# Shaping a minibinder against a helical hairpin protein

A phenylalanine stood out on one helix of the helical hairpin domain-containing protein from Lactococcus raffinolactis, with aliphatic side chains to one side and a short loop to the other. A 71-residue minibinder was modelled over this surface and then altered round by round. All structures and binding effects described here were computed, and none was measured.

Target sequence: MSHDNQHLVLHKNQYISKLDQIIKDFEYLSLKGVSTGQQFSDLKKQFEKQVHETEKELSVLDEKISCLNKIISAIDGLSSDDLRKVETSEAILSDLKIDKSTKRGDLNKTIEEVKFERQVLNEQFHDIVEKYKTYQGVKENVRDRENDTIKNKEVKR

Starting binder sequence: MTLKEFRKRVIELGANKGGGISAKQFFEALSLALFVRKNKDEVDPEEVNLVRKIALFYLFKLLNEEEEEKQ

That phenylalanine, target F26, lay against F26, A29 and L30 of the binder's second helix and A55 and L59 of its third. Target L19, I22 and I23 extended the nonpolar patch, while target S35 and T36 belonged to the loop. The binder's third helix also reached target F40 and the helical stretch around V142. The starting sequence served as the first working design.

## Round 1: F27Y

The change F27Y, in the second helix, left predicted affinity about the same. Tyrosine preserved the phenylalanine's contact with target S35 and added a hydrogen bond to target S30. That bond may have done little more than replace bonds to water, and the change was not kept.

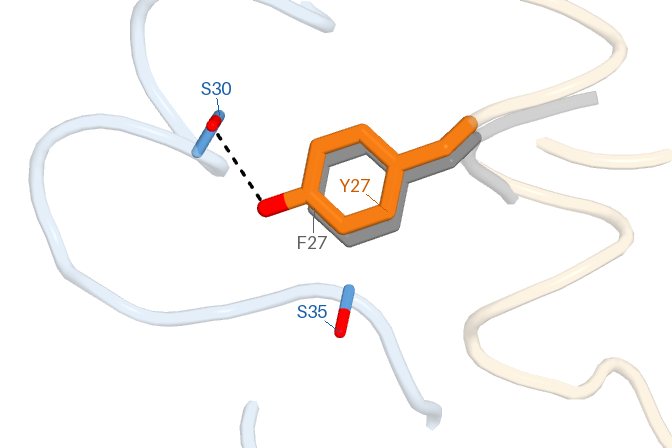
F27Y beside target S30 and S35, with the old side chain in gray, the new one in orange and target residues in blue. These views use one predicted model apiece and draw its polar contacts as dashes; a bond that most other predictions lack is treated as absent in the text.

## Round 2: F26N

With F26N in the binder's second helix, the modelled interaction got weaker. The original ring had rested against target F26, L29 and S35. Asparagine still met target F26 and hydrogen-bonded to the S35 backbone, but no longer reached L29. A polar bond apparently could not replace the ring's broad nonpolar surface, so phenylalanine stayed.

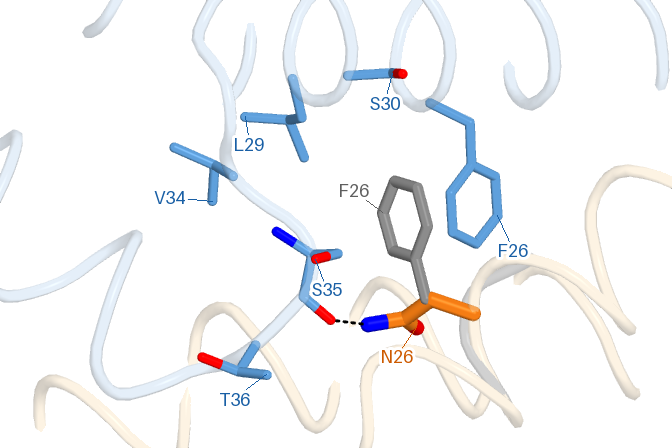
F26N with target F26, L29 and S35.

## Round 3: A55Q

A55Q, in the third helix, came out far behind in the prediction. Alanine had touched target F26, and glutamine also reached target L19 and I22, while binder R52 lost its hydrogen bond to target T149. The likely cost was fitting a larger, polar group into a close nonpolar space. Alanine was retained.

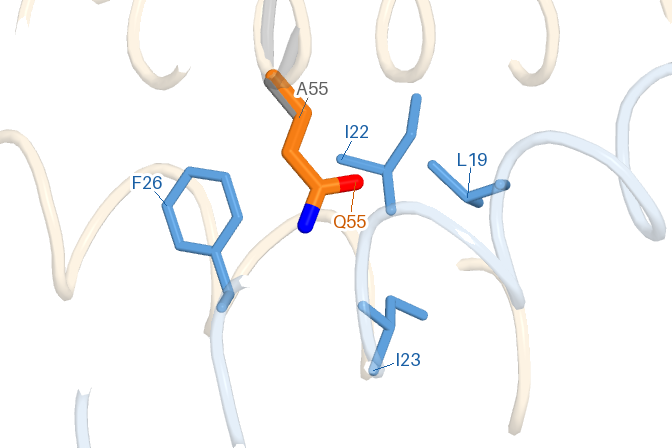
A55Q among target L19, I22, I23 and F26.

## Round 4: I54E, A55M and E69D

Predicted affinity was lower when I54E, A55M and E69D were made together in the third helix. Position 54 had no lasting target contact in either form, and position 69 only grazed target Q38. Methionine at 55 reached target I22 as well as F26, but binder A29 left target F26 and binder R37 lost its salt bridge to target D20. Crowding was plausible, though no single change could be blamed. None was kept.

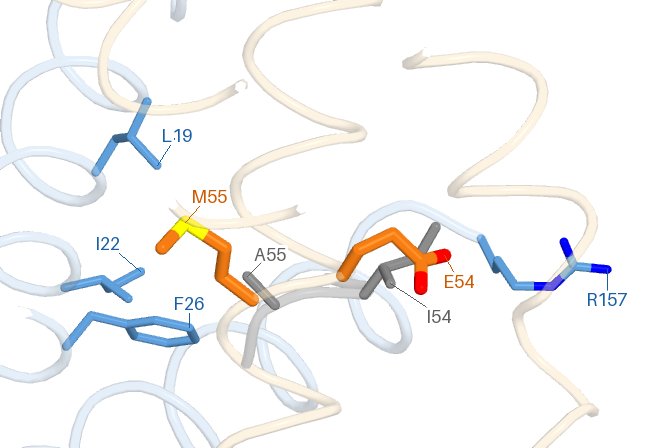
A55M and I54E, shown with target L19, I22 and F26.

## Round 5: A55F

A55F made the modelled interaction much weaker. No reliable bound arrangement emerged, so the ring's contacts could not be described. Together with the glutamine and methionine variants, this suggested that the space beside target F26 suited a small residue, and A55 remained.

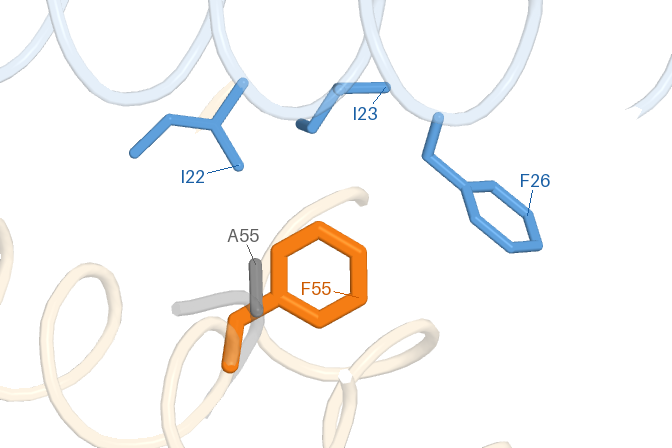
A55F with target I22, I23 and F26.

## Round 6: L62K

The third-helix change L62K fell far behind in the prediction and was discarded. Leucine had nestled against target S35, T36 and F40, whereas the lysine variant could not be placed on the target with confidence. Burying a charge in this niche was probably costly.

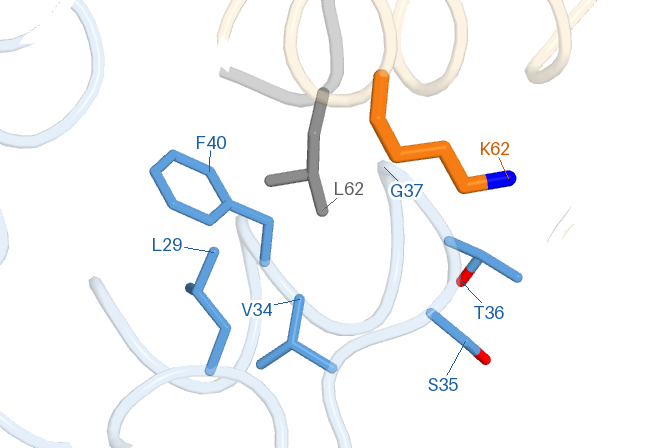
L62K near target S35, T36 and F40.

## Round 7: A23S

Predicted affinity was higher with A23S in the second helix. Alanine had only brushed target S35 and T36, but serine formed a hydrogen bond to S35. Binder L62 also gained contact with target G37, although binder R52 lost its bond to target T149. A small hydroxyl group seemed well matched to the polar loop, and A23S entered the working design.

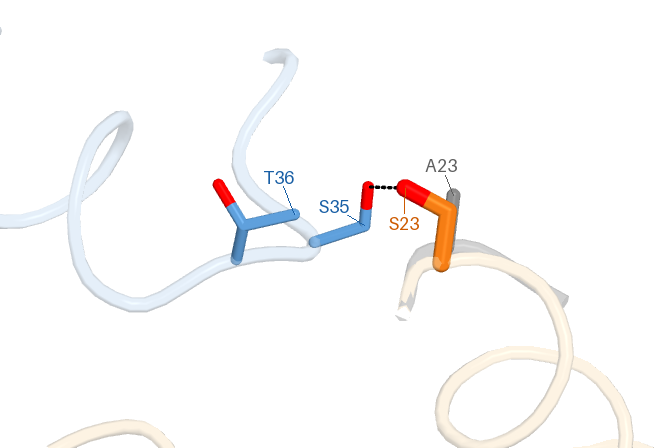
A23S beside target S35 and T36.

## Round 8: F26L, R37M and L59M

Combining binder changes F26L, R37M and L59M gave much lower predicted affinity than the new working design. Leucine at 26 retained target F26 but gave up L29 and S35. Methionine at 37 lay against target I16, D20 and I23 without arginine's salt bridges to D20 and E27, and methionine at 59 added target D25. The bond from binder S23 to the loop also vanished. Losses of both loop contact and charge pairing may have contributed, and the set was dropped.

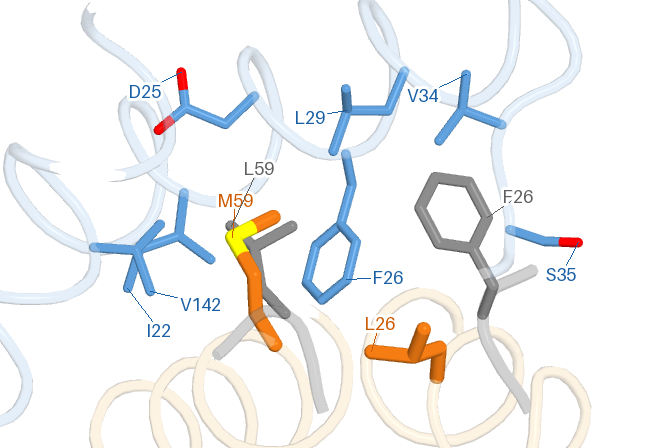
L59M and F26L with target D25, F26, L29, S35 and V142.

## Round 9: S23L

The modelled interaction got much weaker with S23L. Leucine's side chain could not hydrogen-bond to target S35 and scarcely met it. The result supported a preference for a small polar group here, though the missing bond alone may not explain so large a drop. Serine stayed.

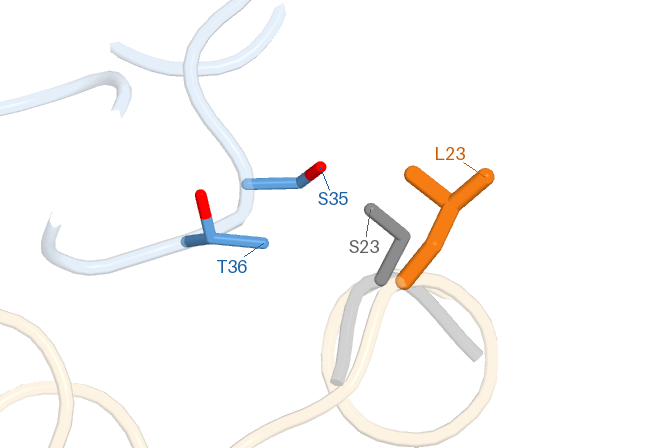
S23L next to target S35 and T36.

## Round 10: L30F, P45V and L56N

L30F, P45V and L56N together came out ahead in the prediction. In the second helix, phenylalanine at 30 kept target F26 and added E27. Early in the third, valine at 45 extended proline's contact with target K12 to H11 and Y15.

Leucine at 56 had lain against target I22, R145 and E146. Asparagine kept I22 and R145 and hydrogen-bonded to target R145 and the V142 backbone, plausibly a better match for this partly polar surface. The credit could not be divided, and all three changes joined the working design.

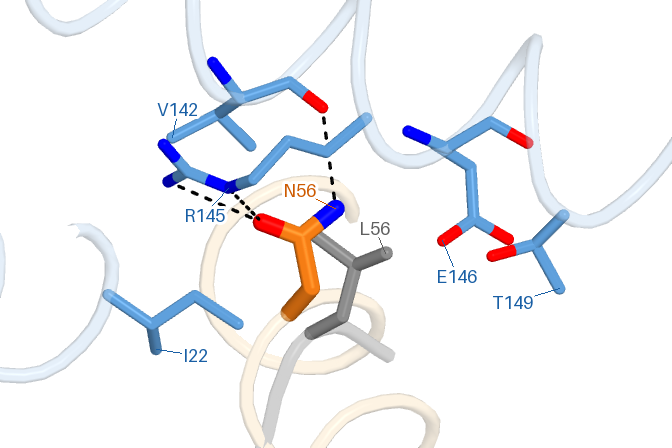
L56N among target I22, V142, R145 and E146.

## Round 11: V36T

V36T, in the second helix, made no appreciable difference to predicted affinity. Threonine, similar to valine in shape, touched target L19 just as valine had. The hydroxyl appeared to be tolerated without benefit, and valine was retained.

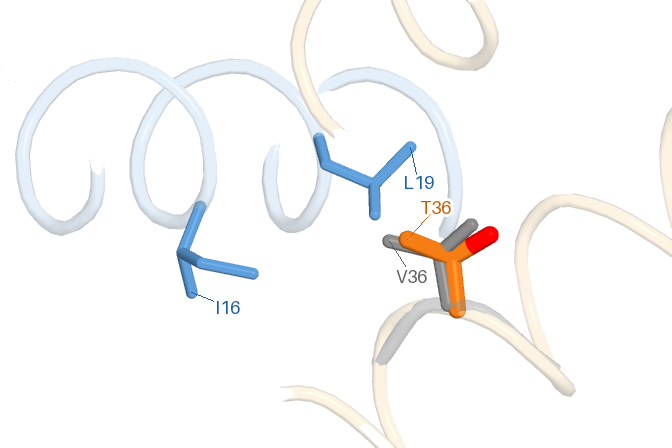
V36T with target I16 and L19.

## Round 12: V48T

The third-helix change V48T finished about level in the prediction. Threonine maintained valine's contacts with target Y15 and I16 but lost K12, which suggested that this last contact mattered little. The working design was unchanged.

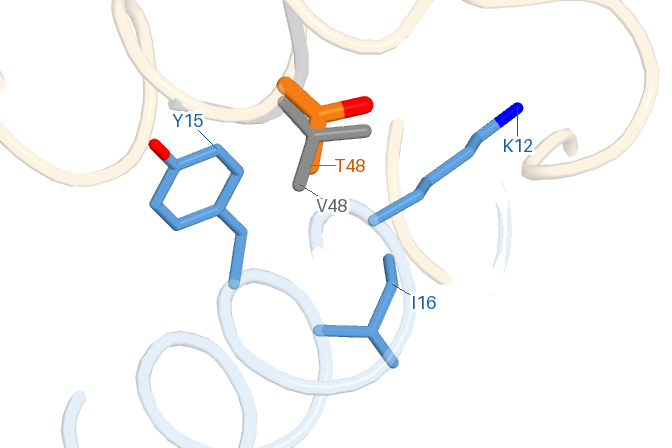
V48T beside target K12, Y15 and I16.

## Round 13: L59F

Predicted affinity was much lower with L59F in the third helix. Leucine had sat between target F26 and V142, and the ring additionally reached target I22, D25 and L29. Meanwhile binder N56 lost target I22 and its bond to the V142 backbone, and binder K53 lost target T149. The extra bulk probably disturbed the neighbouring fit, so leucine stayed.

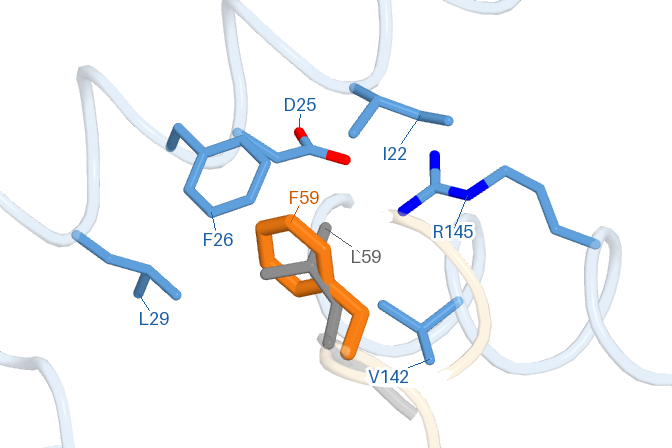
L59F among target I22, D25, F26, L29 and V142.

## Round 14: V43A

With V43A, in the loop between the binder's second and third helices, the modelled interaction was essentially unchanged. Both residues made a backbone hydrogen bond to target K12, which needed no particular side chain. New polar contacts elsewhere, including binder N56 to target E146, brought no evident gain, and the change was not adopted.

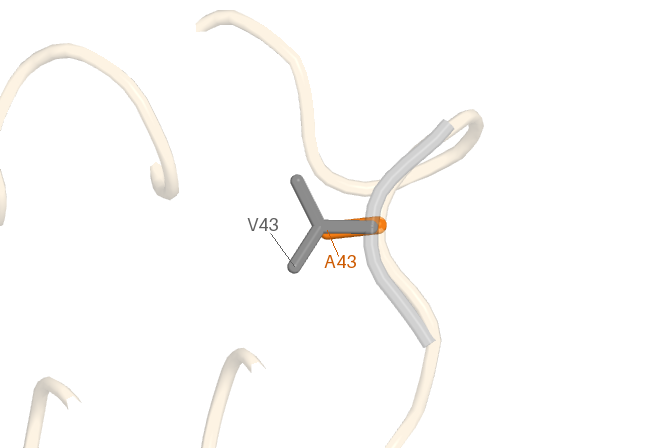
V43A, with no target residue near enough to be drawn.

## Round 15: K40Y

K40Y, at the end of the second helix, left predicted affinity roughly where it had been. Tyrosine preserved the backbone bond to target K12 and the contact with I16, while leaning on K12 and hydrogen-bonding to target N13. These additions at the rim may have been too exposed to matter. Lysine remained.

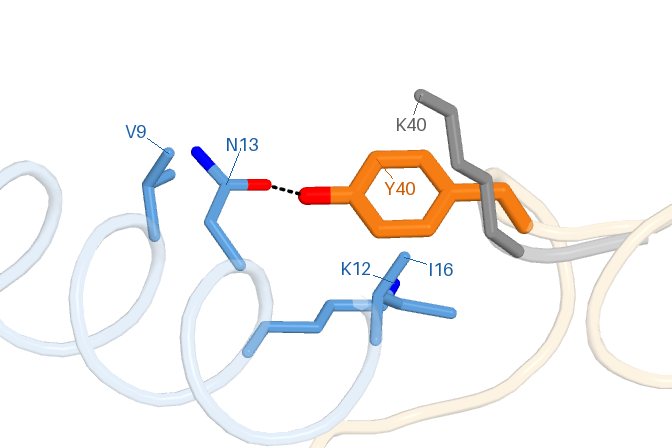
K40Y near target K12, N13 and I16.

## Round 16: A33L

A33L, in the second helix, came out neither ahead nor behind in the prediction. Leucine added target F26 to alanine's contacts with L19 and I23, while binder L62 lost target S35. This position seemed to have more room than position 55, but filling it brought no net gain, and alanine was kept.

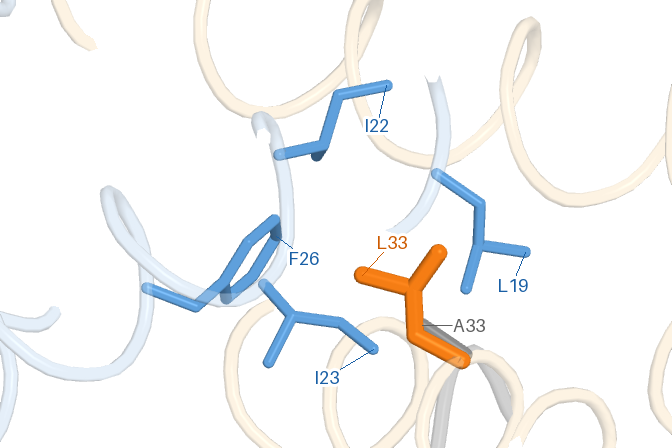
A33L with target L19, I23 and F26.

## Round 17: L63I

The modelled interaction got stronger with L63I in the third helix. Isoleucine retained leucine's contacts with target F40, K139 and V142 and also reached R143. Binder N64 gained a hydrogen bond to target R143, and binder E65 met target G37. Branching closer to the backbone apparently improved the local fit without adding volume, and the change was carried forward.

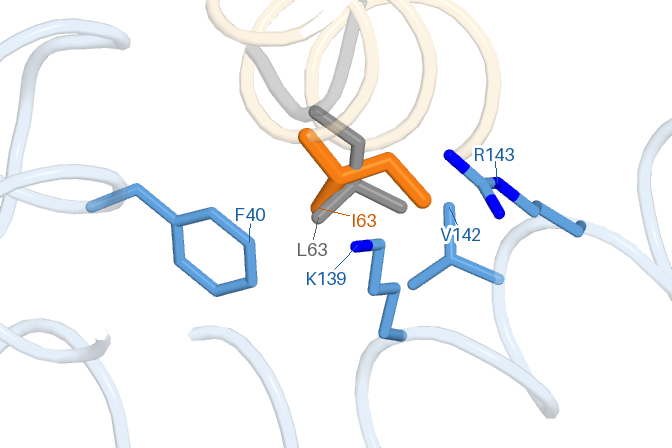
L63I among target F40, K139, V142 and R143.

## The resulting design

The best design overall carried A23S, L30F, P45V, L56N and L63I. Its predicted affinity was much higher than that of the starting binder, and its interface was modelled with confidence.

Final binder sequence: MTLKEFRKRVIELGANKGGGISSKQFFEAFSLALFVRKNKDEVDVEEVNLVRKIANFYLFKLINEEEEEKQ

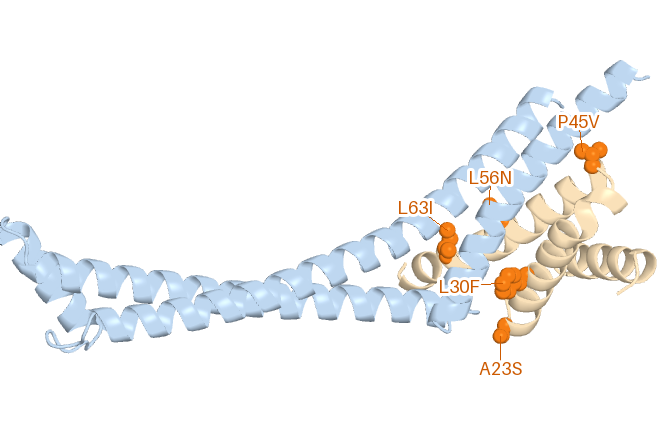
The whole final complex, with the target in pale blue, the binder in pale orange and side chains that differ from the start as orange spheres.

## What this target wants from a binder

The predictions favored a closely fitted nonpolar centre around target F26, with an aromatic ring at binder position 26, alanine at 55 and leucine at 59. Near target F40 they favored leucine at binder position 62 and isoleucine at 63. Polar groups fared well where they met a partner at close range, most clearly binder S23 with target S35. Binder F30, V45 and N56 were favored as a set. Binder R37 paired with target D20 and E27, although its contribution was never isolated.

The predictions disfavored extra bulk at binder positions 55 and 59, lysine at 62, asparagine at 26 and leucine at 23. They were largely indifferent to the substitutions tried at 27, 33, 36, 40, 43 and 48. Additional contacts alone were a poor guide to predicted affinity, since larger side chains at the centre could touch more of the target and still come out far behind.